Antibody Fv mutations at a helical face of a rubrerythrin domain

The binder covers a helical surface where exposed leucines and aromatic rings lie among glutamates, lysines and arginines. This surface belongs to a rubrerythrin diiron-binding domain-containing protein from unclassified Candidatus Omnitrophota, and the binder is an antibody Fv. All structures here are predicted, and every change in binding is computed from them rather than measured.

Target sequence: MLDRHYKQLWETRFLKILESEKEAFLFYKYLIETNKNLLERTKAKPVLEQIMRDEASHARVACKLIRLVRRKKISEREGGNG

Starting design: VH: QVQLVQSGAEVKKPGSSVKVSCKASGGSLSNYELSWVRQAPGQGLEWMGWIFSFFGILNYAQKFQGRVIITADESSNTAYMELNSLKSEDTAVYYCAKEEADLSPSGRFRYGNAFGIWGQGTMVTVSS VL: DIVLTQTPLSLPVSLGDQASISCRSSQSLVNVNGYTALHWYLQKPGQSPKLLIYKVSNRFSGVPDRFSGSGSGTDFTLKISRVEAEDLGVYFCSQYVTDDSITFGAGTKLELK

Folding the sequences together gives this model.
Amino acid sequence: MLDRHYKQLWETRFLKILESEKEAFLFYKYLIETNKNLLERTKAKPVLEQIMRDEASHARVACKLIRLVRRKKISEREGGNG
Amino acid sequence: QVQLVQSGAEVKKPGSSVKVSCKASGGSLSNYELSWVRQAPGQGLEWMGWIFSFFGILNYAQKFQGRVIITADESSNTAYMELNSLKSEDTAVYYCAKEEADLSPSGRFRYGNAFGIWGQGTMVTVSS
Amino acid sequence: DIVLTQTPLSLPVSLGDQASISCRSSQSLVNVNGYTALHWYLQKPGQSPKLLIYKVSNRFSGVPDRFSGSGSGTDFTLKISRVEAEDLGVYFCSQYVTDDSITFGAGTKLELK
Repeated sequence: MLDRHYKQLWETRFLKILESEKEAFLFYKYLIETNKNLLERTKAKPVLEQIMRDEASHARVACKLIRLVRRKKISEREGGNG
Repeated sequence: QVQLVQSGAEVKKPGSSVKVSCKASGGSLSNYELSWVRQAPGQGLEWMGWIFSFFGILNYAQKFQGRVIITADESSNTAYMELNSLKSEDTAVYYCAKEEADLSPSGRFRYGNAFGIWGQGTMVTVSS
Repeated sequence: DIVLTQTPLSLPVSLGDQASISCRSSQSLVNVNGYTALHWYLQKPGQSPKLLIYKVSNRFSGVPDRFSGSGSGTDFTLKISRVEAEDLGVYFCSQYVTDDSITFGAGTKLELK
């Protein structure tokens, strides 16, 4: 069982990772749209697209971790056995 | 600019299912979070879930977990929401709505996932 | 779920009046990225909702400057400095603090006296 503070801490950490992956994806789309000629000349577009696919994999892992943390039960008892 | 066009109104019997489509034009649907939100007649708005198909991730509102299936088809640029085991209280207008974002260095965080583009709505009536 | 309580539920006005709509949340709306995920929408009769204000106080594109949003913590306000006929409809506040629970207020109907 997780302490309530640790459950919140790790949920927040994984959510921040997930949101960062979503934002990074949009940034790579921005780079591709604003540098079409350079990327064509250098053949760098497939490399950026591979990075975006890696980001998708990371986002899926972050989602799994968030779900695991959210499902963990929190001990709310101080001890209660007498 | 992205536009969202939804399938037409449907009349359904209790216990059946409905599948509403949401076709995007003016941009790829897979690049953004797309949500489904419903509104019963004379009532407020109720979020059902979102899909971000590029990442292959989604979430459902707890109320709809087990009854709703949200999917997307990249080749047709169309998202779908299927609601199963329909009841009369599922009578509502169903909207698809896209998070607002732009292609810029922080263009997703700028709008805080606000729903900037909405479909026209699909009336689903569940009656015996 | 985060509950958003709007007051009033109905707000009768005359054209040219100032209008003020309140949205109170059951908890902080600051998300993991450090911003306050509170948004305002207007739904005119027979239409889809339209985004007015995002992140408390930012007007969306095309929204007139007679609309302003304010607030912090759990208390938020939408103000219309001079109501016009096109402003009539139902106003909703919404929150997107976590990705598994997006909620809306019940709405405030802005209508003519």

Binder residues carry the prefix H: (heavy chain) or L: (light chain), and target residues have none. Numbering is sequential along each chain and follows no antibody scheme.

At the start, CDR-H2 lays hydrophobic side chains across the target from F25 to C63, CDR-H3 runs from E19 toward Y30, and the light chain reaches L15 and R70. Each design is made from, and compared with, the best so far, called the current lead.

Design 1. H:W50->D replaces a CDR-H2 tryptophan that only grazes K22. The design ranks worse than the starting one and is dropped. It has no reliable placement on the target. So light a contact hardly explains the loss, and the ring may instead support the neighbouring loops.

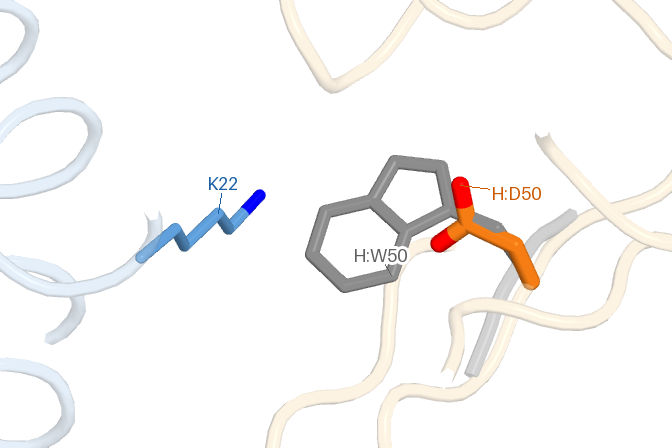
H:W50->D beside K22, with the old side chain gray, the new one orange and target residues blue. These views use one predicted model apiece and draw its polar contacts as dashes; a bond that most other predictions lack is treated as absent in the text.

Design 2. H:F54->L changes a CDR-H2 ring lying against F25, M52 and A56, while H:F109->Y changes a CDR-H3 residue that touches E23 and hydrogen-bonds to it through the backbone. The pair ranks worse, and the binding geometry becomes uncertain. Leucine may fill the patch less well, or the added hydroxyl may fit poorly, but the effects cannot be separated.

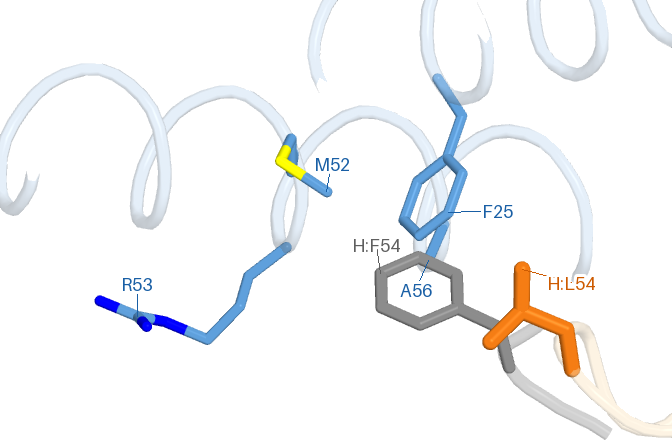
H:F54->L with F25, M52, R53 and A56.

Design 3. In CDR-H3, H:L103->D puts an acid where leucine rests on L26, Y30 and E33. This ranks worse, with no dependable model of the complex. Aspartate probably gives up nonpolar contact while bringing negative charge near the target's E33.

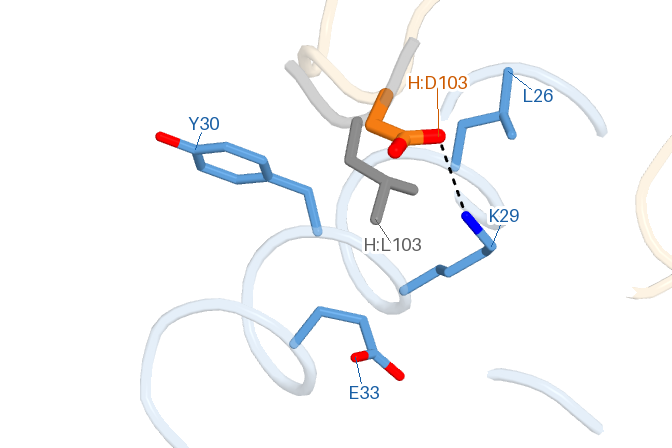
H:L103->D among L26, K29, Y30 and E33.

Design 4. H:N59->I alters a residue that brushes R67. With it comes H:R108->K, at an arginine that forms a salt bridge with E19, lies against the like-charged K22 and makes a backbone hydrogen bond to E23. Together they rank worse, and the new contacts cannot be assigned. Lysine keeps the charge but may lack arginine's reach, though the isoleucine could equally be responsible.

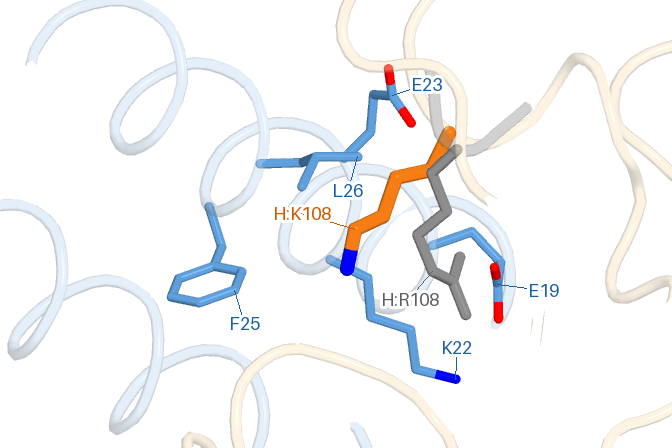
H:R108->K laid onto the earlier design's pose, with E19, K22 and E23.

Design 5. H:F52->E exchanges a CDR-H2 ring in contact with K22 and F25 for glutamate. The result ranks worse, so the starting design remains the current lead. No trustworthy arrangement emerges. Any attraction to K22 apparently fails to repay the loss of packing against F25 and the lysine's hydrocarbon stem.

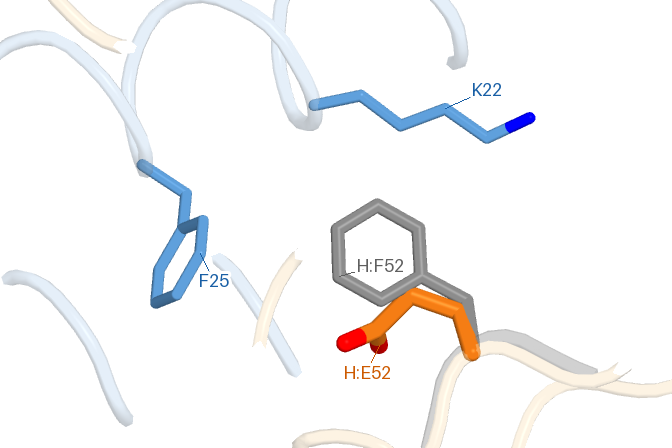
H:F52->E superimposed on the earlier design's pose, near K22 and F25.

Design 6. H:G112->L adds a side chain at a CDR-H3 position with no persistent target contact, and L:D100->W replaces a CDR-L3 aspartate salt-bridged to R70. The design ranks far better and becomes the current lead. The tryptophan spreads over C63, I66, R67 and R70, while H:L112 still makes no lasting contact. Elsewhere H:A101 gains L26 and H:F109 gains L26 and F27, as H:F52 leaves F25, H:P105 leaves F27 and H:E33 no longer sits near the like-charged E19. The indole plausibly buries nonpolar surface, and leucine may steady CDR-H3 in a different shape, but neither mutation is tested alone.

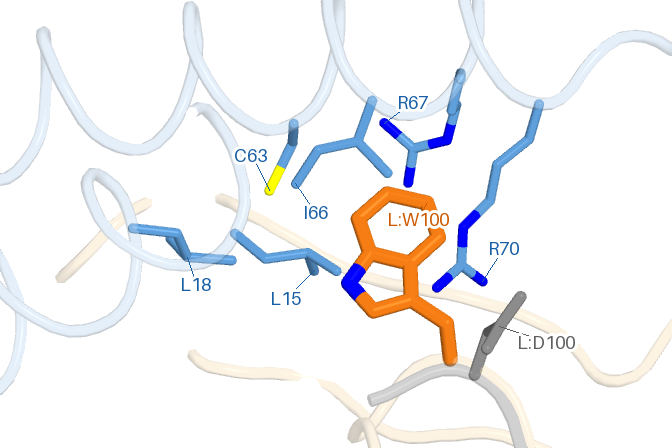
L:D100->W with C63, I66, R67 and R70.

Design 7. H:P105->G removes a CDR-H3 proline resting on Y30, and L:N33->S shortens a CDR-L1 residue at the fringe of E19 and E23. The ranking is about the same, and neither is kept. Serine stays marginal, glycine loses Y30, and a salt bridge from H:R110 to E23 disappears. These contacts seem to count for little here.

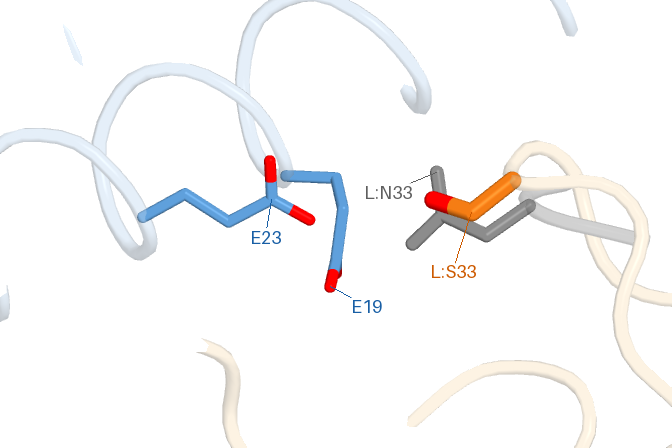
L:N33->S beside E19 and E23.

Design 8. H:F109->D replaces the ring that now lies across L26, F27 and Y30. This single mutation ranks far worse and leaves the Fv without a credible position. The likely cause is that a short carboxylate neither covers this hydrophobic patch nor finds a partner there to offset its removal from water.

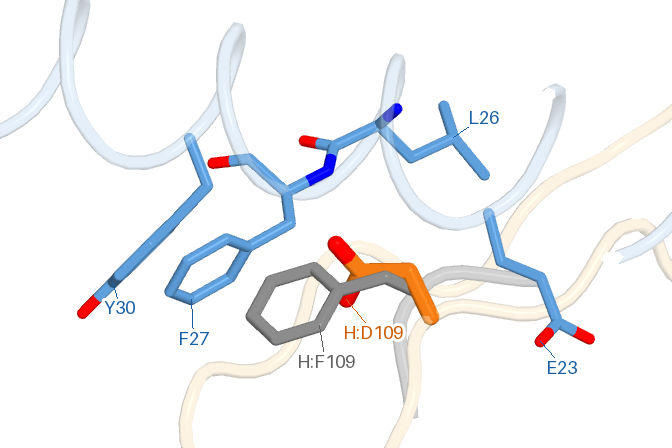
H:F109->D with E23, L26, F27 and Y30.

Design 9. H:F52->L changes a residue now only skimming F25, and H:Y111->D removes a CDR-H3 tyrosine set against K22 and L26. The combination ranks far worse, and its interface cannot be modelled with confidence. Placing an acid beside L26 is a plausible cause, although the lost H:F52 ring may contribute.

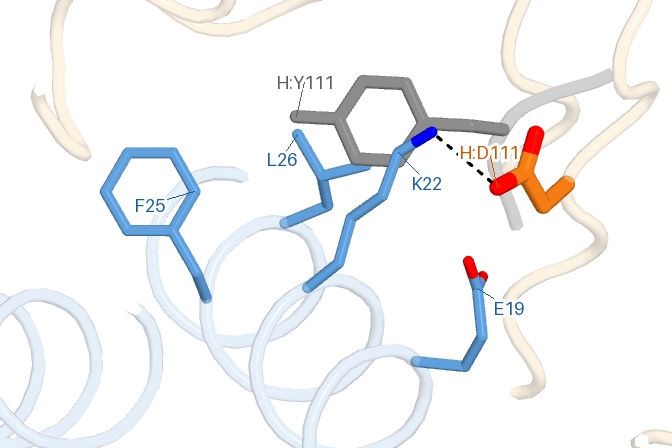
H:Y111->D among E19, K22, F25 and L26.

Design 10. H:S104->T alters a CDR-H3 residue with no stable contact, while L:W100->D reverts the tryptophan covering C63, I66, R67 and R70. The design ranks about level with the current lead, which stays. Aspartate recovers its salt bridge to R70, H:R108 pairs with E23 and H:F52 regains F25, while H:L103 loses L26 and H:P105 loses Y30. This suggests that H:G112->L supplies much of the gain in design 6, unless the threonine compensates for the missing tryptophan.

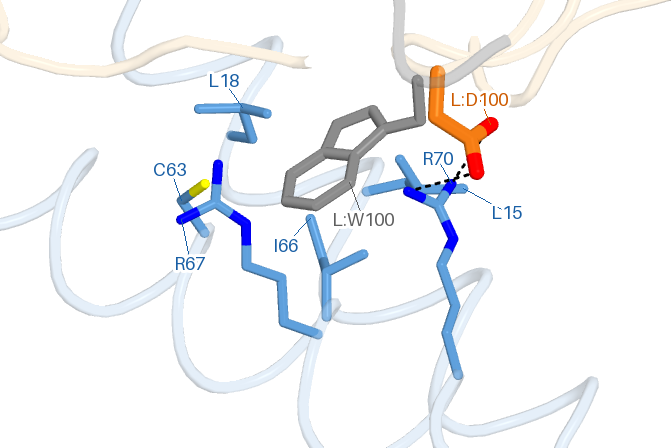
L:W100->D with C63, I66, R67 and R70.

Design 11. H:I57->E puts a charge on a CDR-H2 position touching R60 and C63, and L:D99->E lengthens a CDR-L3 acid now paired with K22. The two rank far worse, with no well-defined complex. Despite the nearby arginine, H:I57 may serve mainly as nonpolar packing, or the longer light-chain acid may upset the pairing with K22.

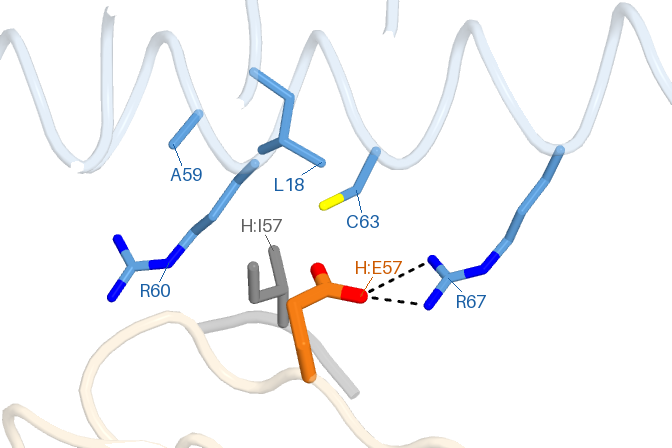
H:I57->E near L18, A59, R60, C63 and R67.

Design 12. H:F109->L substitutes a smaller hydrophobic side chain for the ring on L26, F27 and Y30. It ranks worse. Leucine holds L26 and Y30 but misses F27, and among other shifts H:L103 and H:P105 lose their contacts with L26 and Y30, respectively. The penalty is milder than with aspartate, suggesting that nonpolar character does part of the job and the broad ring does the rest.

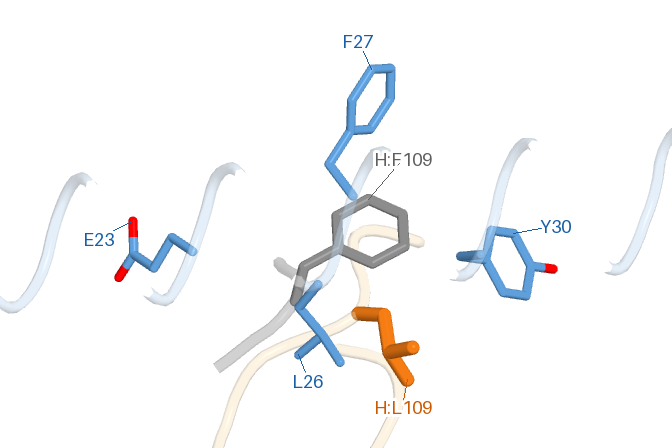
H:F109->L with E23, L26, F27 and Y30.

Design 13. L:V32->S makes a CDR-L1 residue touching L15 and K16 polar. The ranking is essentially unchanged, so valine stays. Serine retains K16, and L:T98 picks up L15, which may make up for the contact serine loses.

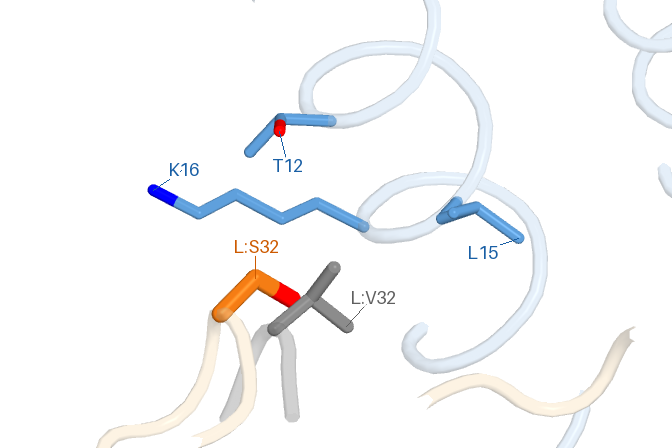
L:V32->S beside T12, L15 and K16.

Design 14. H:N31->D gives a negative charge to a CDR-H1 residue lying against F25 and K29. This design ranks better and takes over as the current lead. Aspartate keeps the F25 contact and forms a salt bridge with K29. The gain probably comes from adding a complementary charge with almost no change of shape.

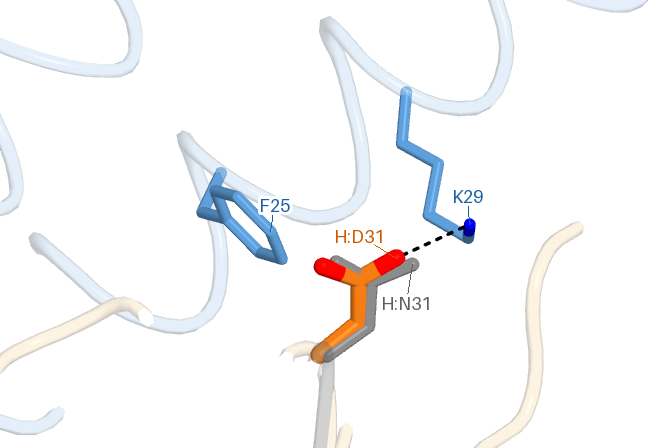
H:N31->D with F25 and K29.

Design 15. H:A101->S adds a hydroxyl to a CDR-H3 residue on L26. L:T98->S trims a CDR-L3 residue that touches L15 and makes a backbone hydrogen bond to R70. The pair ranks better, and both are carried forward. The serines keep L26 and L15, though the bond to R70 goes. H:E99 gains a salt bridge with K22, H:F52 returns to F25 and H:F55 reaches E55, while H:F54 loses R53, H:L103 loses K29 and L:V32 loses T12. A small resettling around K22 and F25 may explain the gain, which cannot be assigned to either mutation.

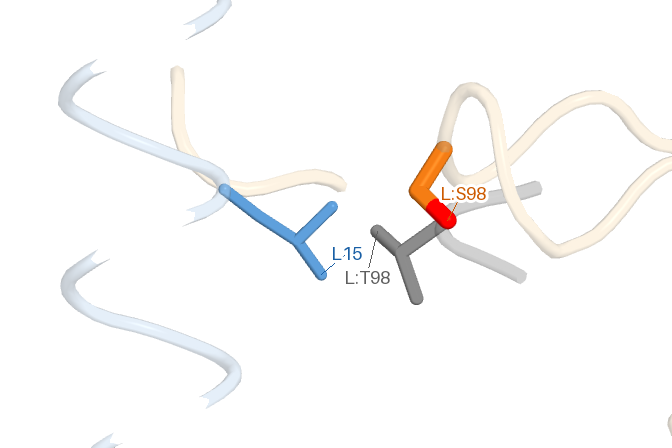
L:T98->S next to L15.

Design 16. H:F54->D replaces the ring on F25, M52 and A56, and L:V32->I enlarges the valine touching K16. The design ranks far worse, and no reliable binding mode is found. Since L:V32 tolerates serine in design 13, the likelier cause is an acid facing a nonpolar patch, although isoleucine is not tested alone.

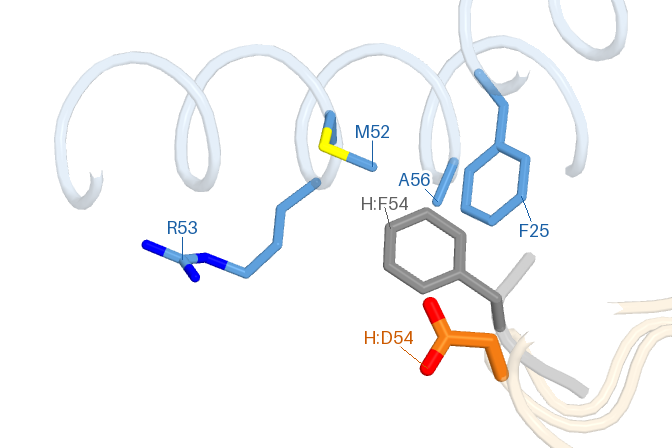
H:F54->D laid onto the earlier design's pose, with F25, M52, R53 and A56.

Design 17. H:F52->V shrinks the residue on K22 and F25. H:F55->W enlarges one that nestles among E21, K22, F25, E55, A56 and A59, with a backbone hydrogen bond to R60. This pairing ranks far worse and leaves the Fv's position unresolved. Valine may open a gap, tryptophan may be too bulky for the space between the helices, or both.

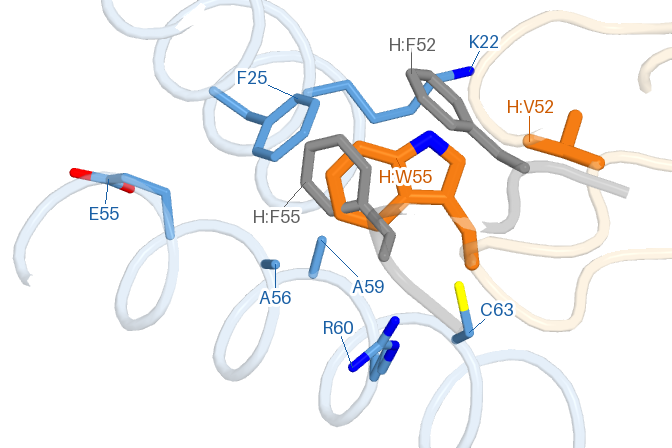
H:F55->W and H:F52->V with K22, F25, E55, A56, A59 and R60.

Design 18. H:D31->N reverts the aspartate that touches F25 and pairs with K29, and H:G56->S changes a CDR-H2 glycine in faint contact with R60. The design ranks about the same and is not adopted. Asparagine keeps F25 without the salt bridge, serine remains marginal, and H:L103 gains Y30. Either the serine offsets the lost charge pair, or that pair matters less here than in design 14.

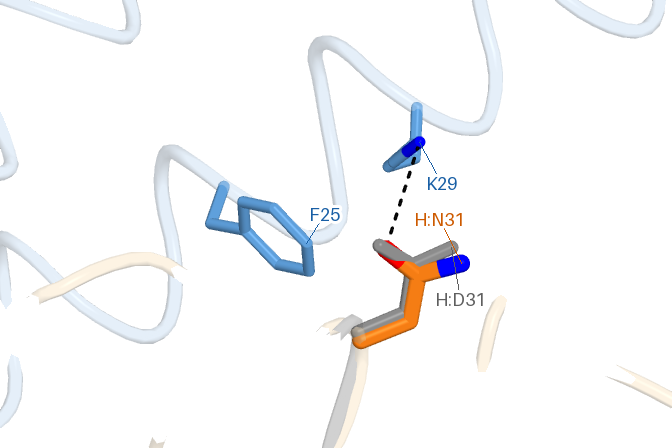
H:D31->N with F25 and K29.

The best overall is design 15, which carries H:N31->D, H:A101->S, H:G112->L, L:T98->S and L:D100->W. It ranks far better than the start, and its interface is predicted with confidence.

Final design: VH: QVQLVQSGAEVKKPGSSVKVSCKASGGSLSDYELSWVRQAPGQGLEWMGWIFSFFGILNYAQKFQGRVIITADESSNTAYMELNSLKSEDTAVYYCAKEESDLSPSGRFRYLNAFGIWGQGTMVTVSS VL: DIVLTQTPLSLPVSLGDQASISCRSSQSLVNVNGYTALHWYLQKPGQSPKLLIYKVSNRFSGVPDRFSGSGSGTDFTLKISRVEAEDLGVYFCSQYVSDWSITFGAGTKLELK

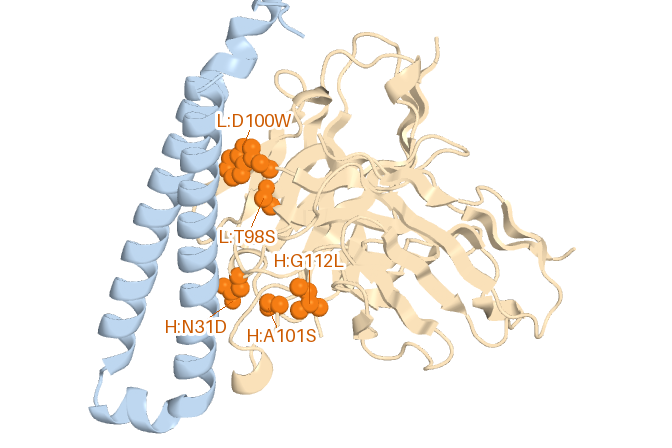
The final complex, with the target pale blue, the binder pale orange and side chains that differ from the start as orange spheres.

Against this target, the predictions favor aromatic side chains on the exposed hydrophobic patches. In CDR-H2, H:F52, H:F54 and H:F55 surround F25 and extend to M52, A56 and A59, with nonpolar H:I57 beside C63. In CDR-H3, H:F109 spans L26, F27 and Y30, and H:Y111 covers K22 and L26. Single mutations support phenylalanine at H:F52 and H:F109, along with keeping H:W50 and H:L103. The evidence for the others comes from paired mutations.

Around this core, the predictions favor acids that face lysines: H:D31 at K29, though its benefit may depend on context, and H:E33, H:E99 and L:D99 at K22. They also favor the small polar pair H:S101 and L:S98, and designs carrying H:L112, which may shape the loop without binding the target directly. Near R70, either L:W100 or aspartate appears workable, and L:V32 accepts serine. The main thing to avoid is an acid in place of a hydrophobic residue, even near a positive charge, since every such design ranks worse or far worse. Resizing the core phenylalanines is also disfavored in each design that tries it.